# Fitting a minibinder to a charged surface

How do you hold on to a protein surface rich in arginine and lysine? These side chains are flexible, positively charged and comfortable in water, so a binder has to repay the cost of pinning them down. That is our problem with an HTH hxlR-type domain-containing protein from Hyphomicrobiales.

Here is the target: MSSPDAASPHDLLVVRPSKWTLVVIVQLRSGTMRFNELRRNMGGVPQKSLSQTLRELERDGFVTRRAYATIPPRVEYDLTEMGQQLLELADRFHDFALRNREAVETARRRFDAVGEGLE

And here is our starting minibinder, 77 residues long: PSEEEKVNDEFLDEVYAFIYDIDDKPVLDEEEYKKIEELKEKLEAFMKDPAVTEDQREQAQEGYNDLEEKVEKARSQ

Backbone model:
């Protein structure tokens, strides 16, 4: 059997969802965005967190950064084709999260109450 | 957003684009130091402008702080 060696699960997860990674991907669904448009739409995400997330997404090939030599300079972000595939996963994760939000909150409350001895 | 808010965002975008460009550089050249000083002065005036929103002022403060941090790191090289 000439199957390649299985990579560790960490290696197979080329995108490890940070707090902001999938949110950026979802925001770029509508097309080209500038940094401040992204930040505003994301509810005031810390500037360094968004910068780092965009840099990682660009490095990994999910986002294209285009810098135009205009006055003032303009920088735009877009999804690549691979970024569009990640968007599909983000959409499914978001749907899962919405459908299960109440159940997750209930489970958390039960866990926290037991941990404090309130149950 | 208003047209004034959009113009303010364009300035902030210029600041973030510059910070992004220098973020990975361990050493800065003279032009980059001059640009940092220019942007810091503009950010100070920007933050004092009553037409700037609270969110825009917070972003300007963060950009200012990032520029200062970069200068400190570069000079310690």
């Amino acid at each position: 059997m000439s199957s390649p060696d299985a990579a560790s699960p960490h290696d197979l997860l080329v995108v490890r969802p940070s707090k902001w990674t999938l949110v950026v991907i979802v925001q770029l669904r509508s097309g080209t965005m500038r940094f401040n448009e992204l930040r505003r739409n994301m509810g005031g995400v810390p500037q360094k967190s968004l910068s780092q997330t965009l840099r990682e997404l660009e490095r990994d090939g999910f986002v294209t950064r285009r810098a135009y030599a205009t006055i003032p300079p303009r920088v735009e972000y877009d999804l690549t084709e691979m970024g569009q595939q990640l968007l599909e996963l983000a959409d499914r994760f978001h749907d899962f999260a919405l459908r299960n939000r109440e159940a997750v909150e209930t489970a958390r409350r039960r866990f926290d109450a037991v941990g404090e001895g309130l149950e | 957003p208003s047209e004034e808010e959009k113009v303010n965002d364009e300035f902030l975008d210029e600041v973030y684009a510059f910070i992004y460009d220098i973020d990975d550089k361990p050493v800065l050249d003279e032009e980059e130091y001059k640009k940092i000083e220019e942007l810091k002065e503009k950010l100070e005036a920007f933050m004092k402008d009553p037409a700037v929103t609270e969110d825009q002022r917070e972003q300007a403060q963060e950009g200012y702080n990032d520029l200062e941090e970069k200068v400190e790191k570069a000079r310690s090289q």

All structures here are computed, and all binding effects are predicted from them rather than measured. Each variant builds on the best design so far.

## The binder's helices and loop

We begin with D24H in a binder loop and D66F in helix 3. The starting design has no reliable placement on the target, so neither aspartate has known partners. Relative to the start, the pair seems to disfavor complex formation in the prediction. This variant cannot be placed either, leaving no contacts to explain the result.

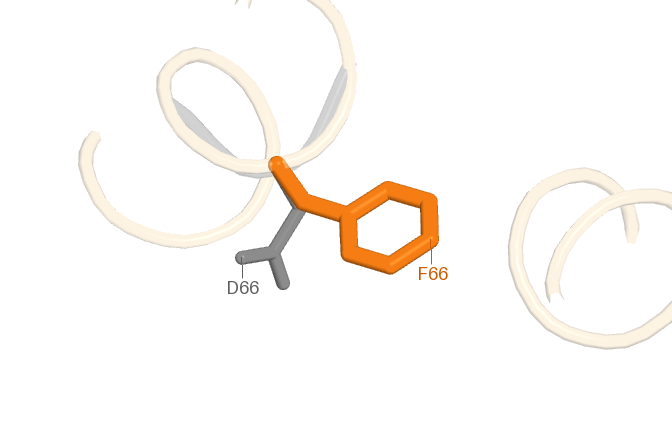
D66F, with the old binder laid onto the new pose, shows the old side chain in gray and the new in orange; target residues, elsewhere blue, are too distant to draw. Throughout, dashed lines are the polar contacts of just the one model drawn; the text goes by what most predictions agree on, which may be fewer bonds.

Next come Y16M in helix 1 and Q59H in helix 3, again with no known partners beforehand. With these edits, predicted binding goes up, and we keep both. A defined interface appears: M16 rests against the target's F35 and Q47, while H59 contacts F35 and R39 and hydrogen-bonds to N36 and Q47. Flexible methionine may fit this patch better than tyrosine, but either edit could be responsible.

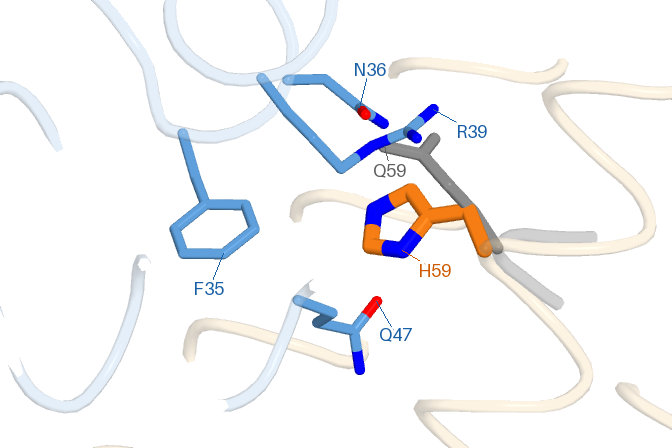
Q59H is shown with target residues F35, N36, R39 and Q47.

Now consider E14Y and D66Y. E14 lies against the target's P73, and D66 hydrogen-bonds to its Q47. Computed affinity turns out about unchanged, so neither edit stays. Y14 touches both P72 and P73, but Y66 finds no lasting partner, and the binder's E69 loses its salt bridge to target K48. Gains and losses may cancel.

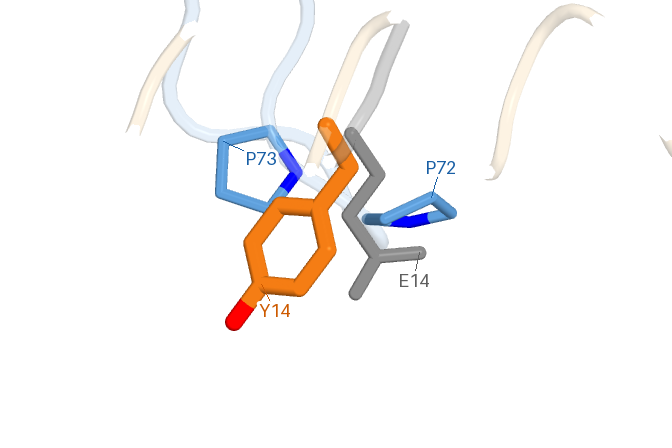
E14Y is shown with target prolines P72 and P73.

## Along helices 1 and 3

A17I and D21F both fall in helix 1, where A17 touches the target's V75 and D21 forms a salt bridge with its R65. This variant's affinity is estimated to be far lower than that of the best design so far. It no longer docks convincingly, perhaps from added bulk, lost charge, or both.

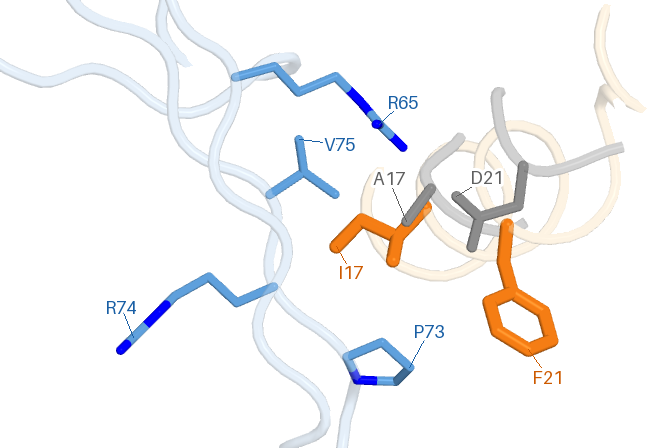
A17I and D21F appear with target residues R65, P73, R74 and V75.

What about A17W alone, at that same contact with V75? Swapped in, it is predicted to impair binding severely, and the defined pose disappears. Both larger replacements are consistent with there being little room beside the target's strand.

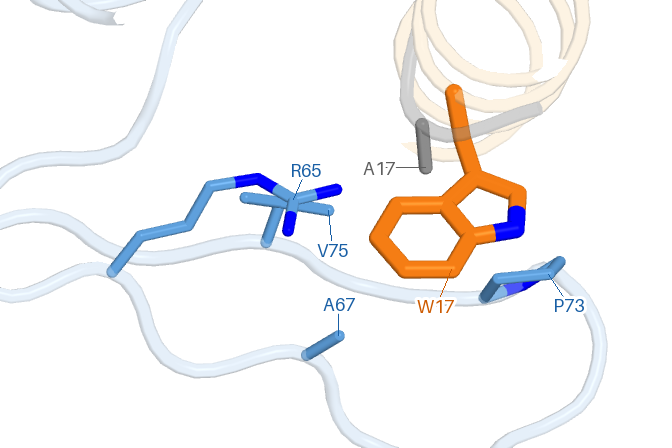
A17W appears with target residues R65, A67, P73 and V75.

In helix 3, E62R replaces a glutamate that leans on the target's Q47 and hydrogen-bonds to its backbone. This makes for a much worse predicted binder, with no dependable placement. Arginine probably cannot reproduce that hydrogen bond, and it brings positive charge to an already positive surface.

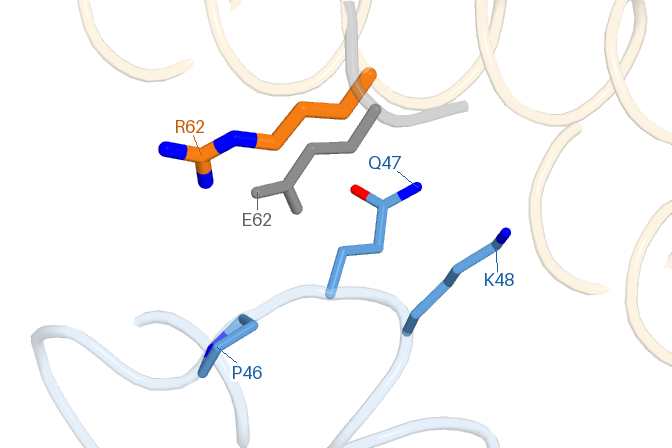
E62R is drawn with target residues P46, Q47 and K48.

Now take M16T with D55Q. M16 sits against target F35 and Q47, and D55, in helix 3, pairs with target R39. In the model, these edits strongly disfavor complex formation, and no clear pose survives. Threonine may be too short to cover the patch, and glutamine lacks the charge for a salt bridge; we cannot separate the effects.

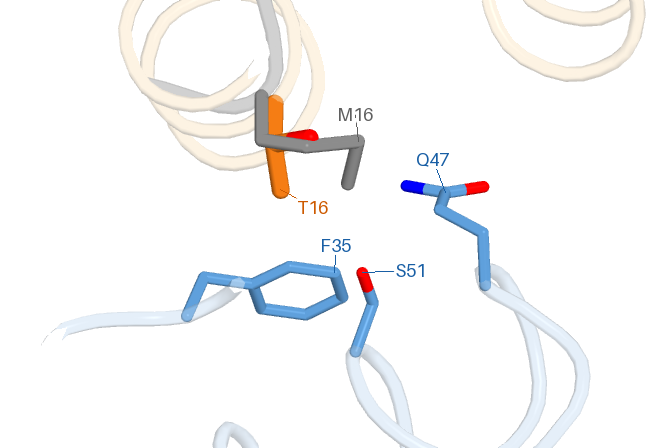
M16T is drawn with target residues F35, Q47 and S51.

D13Y and Y20D return us to helix 1. D13 hydrogen-bonds to the backbone of target N36. Y20 lies against target R55 and R65 and hydrogen-bonds to E58 and, through its own backbone, to R55. Apply both edits and expected binding drops sharply, with the docking now uncertain. Aspartate offers arginines no broad ring to rest on, which may matter, though D13Y could also be to blame.

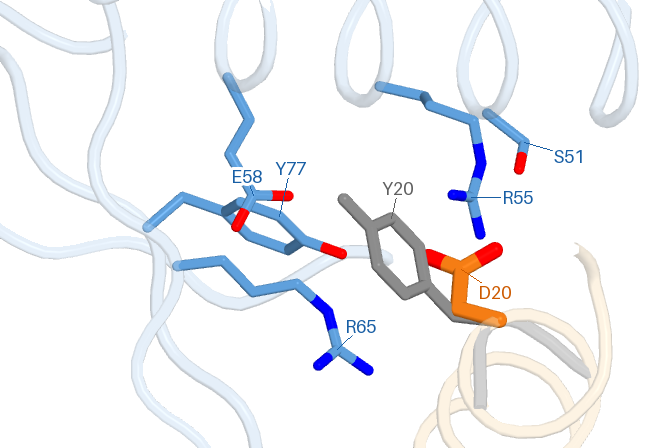
Y20D, with the variant laid onto the earlier design's pose, appears with target residues including R55, E58 and R65.

## Around the target's R39, Q47 and R55

The best design so far still carries only Y16M and Q59H. To it we add I19L and H59S. I19, in helix 1, has no persistent target contact, while H59 touches F35, N36, R39 and Q47. Predicted affinity turns out far higher, and both edits stay. S59 hydrogen-bonds to Q47 through side chain and backbone, and the binder's D55 gains a salt bridge to target R40. A smaller residue may let helix 3 settle better, although L19, still without a target partner, could help indirectly.

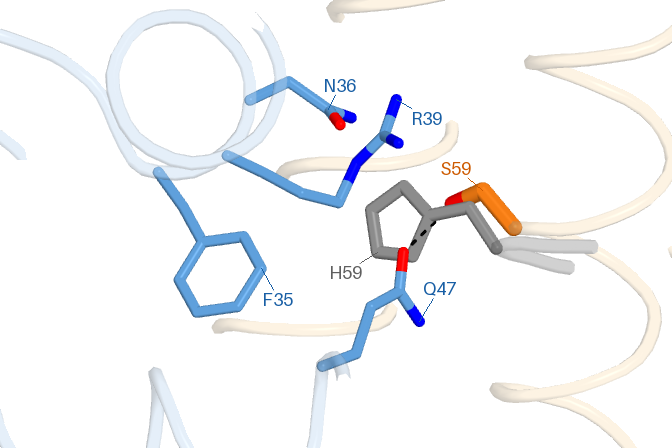
H59S is shown with target residues F35, N36, R39 and Q47.

In the loop, D24T replaces an aspartate that forms a salt bridge with target R55. Affinity is estimated to be higher, so we carry this forward. T24 only grazes R55, and the binder's D21 loses its bridge to target R65. The contacts do not explain the gain.

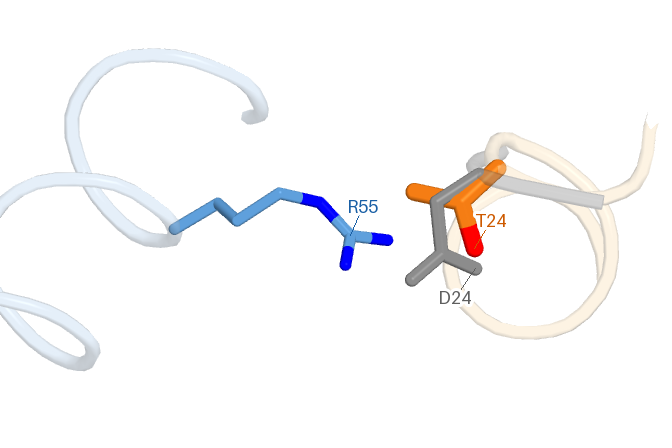
D24T is shown with the target's R55.

Next are D23E and D55S. D23, in helix 1, pairs with target R55, and D55 with R39 and R40. Swapped in, these edits impair modelled binding. E23 keeps its bridge, whereas S55 merely brushes R39. The lost charge at 55 seems the likelier cause, despite a new hydrogen bond from binder S59 to R39.

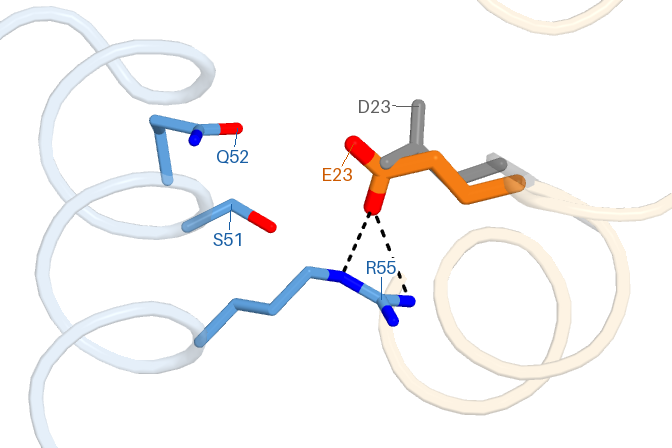
D23E appears with target residues S51, Q52 and R55.

D55H with S59M changes that same arginine-binding aspartate and the serine bonded to target Q47. Together they make for a far worse predicted binder. H55 hardly reaches R40, and M59 lies against N36 and R39. Helix 1 picks up contacts, including D21's bridge to target R65, but these apparently cannot replace the polar interactions lost from helix 3.

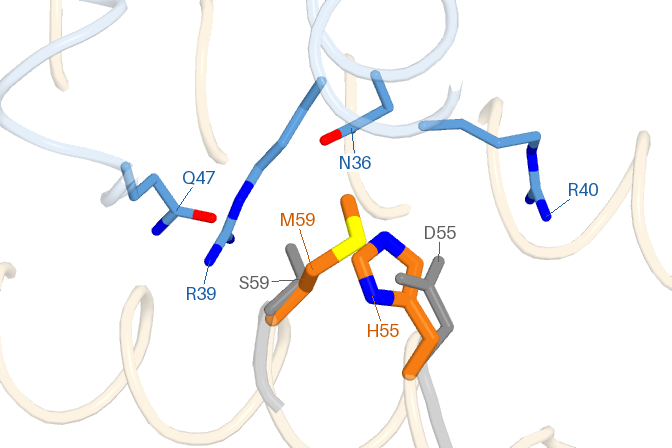
S59M and D55H appear with target residues N36, R39, R40 and Q47.

## The interface's center and rim

Now M16L and D66W: M16 contacts target F35 and Q47, while D66 by now just skims K48. The edits seem to leave predicted complex formation unaffected, and we keep neither. L16 holds the same partners, suggesting leucine can stand in for methionine. W66 spreads over Q47, K48 and S51, but binder D23 loses its bridge to target R55, possibly offsetting the added contacts.

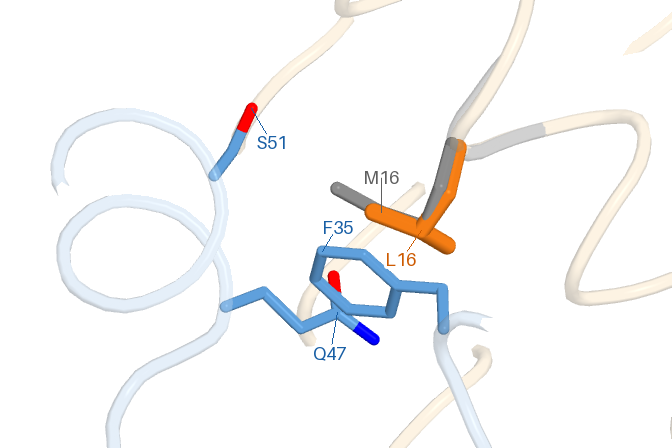
M16L is drawn with target residues F35, Q47 and S51.

P26I with S59M alters a loop proline that has no regular target partner, along with the serine bonded to Q47. With both applied, computed binding falls steeply. I26 stays uninvolved, and M59 meets target N36, R39 and R40 instead of Q47. Both M59 variants give up serine's hydrogen bonds, which points to that loss, though removing proline may also unsettle the loop.

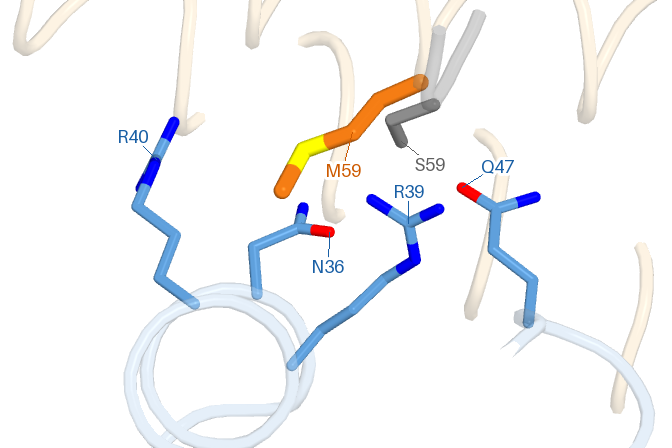
S59M is drawn with target residues N36, R39, R40 and Q47.

Consider Y20L with T24E. Y20 engages target R55, E58 and R65, while T24 lightly touches R55. Predicted affinity comes out far lower. L20 contacts V75 instead, E24 forms a salt bridge with R55, and binder S59 loses its backbone hydrogen bond to Q47. As with Y20D, losing tyrosine's ring and hydroxyl is a plausible cause, though it is not isolated.

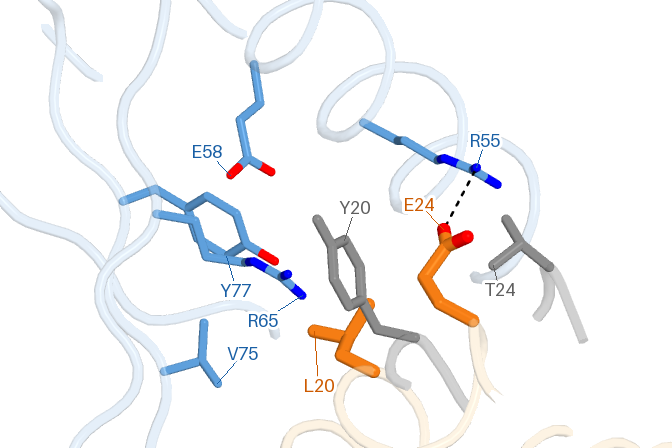
Y20L and T24E appear with target residues R55, E58, R65, V75 and Y77.

E10R in helix 1 and G63A in helix 3 replace residues in faint contact with target R34 and Q47, respectively. Affinity is estimated to be close to that of the best design so far, which we retain. R10 puts positive charge near R34, and A63 still only brushes Q47. Both contacts are probably too marginal to matter much.

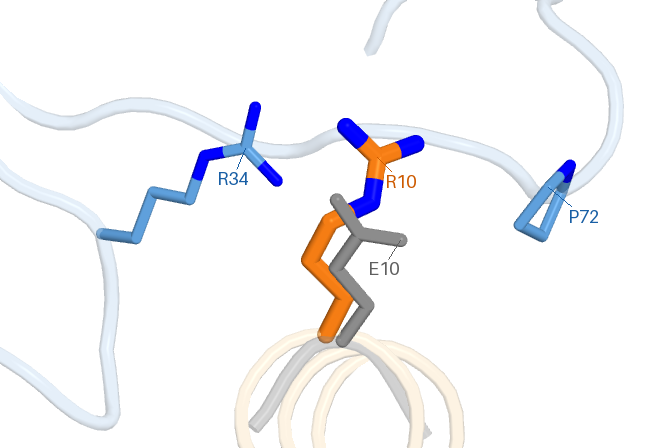
E10R appears with target residues R34 and P72.

## The whole interface

The overall best design carries Y16M, I19L, D24T and Q59S, and is predicted to bind far better than the start, with a confidently modelled interface.

Its sequence is: PSEEEKVNDEFLDEVMAFLYDIDTKPVLDEEEYKKIEELKEKLEAFMKDPAVTEDQRESAQEGYNDLEEKVEKARSQ

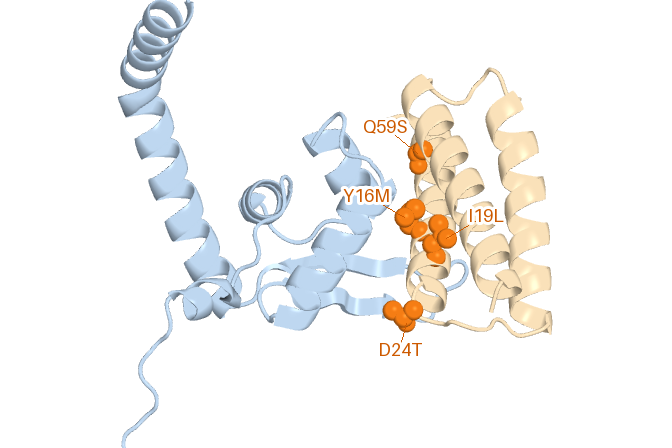
The final complex shows the target in pale blue and the binder in pale orange, with side chains that differ from the start as orange spheres.

So what does this target want? On binder helix 1, the predictions favor methionine or leucine at 16 against target F35 and Q47, a small residue at 17, and tyrosine at 20 for R55, E58 and R65. Around them, binder D9 and D23 pair with target R40 and R55, and D13 holds the backbone of N36.

On helix 3, they favor aspartate at 55 for target R39 and R40, with a small hydrogen-bonding serine at 59 and glutamate at 62 for Q47. Binder E69 adds a bridge to target K48. Many of these preferences rest on paired edits, and D9 and E69 on modelled contacts alone.

The predictions argue against bulk at 17, methionine at 59, positive charge at 62, and giving up Y20 or the charge at 55. Yet not every arginine contact needs an acid: in the loop at 24, they prefer threonine to a salt-bridging aspartate.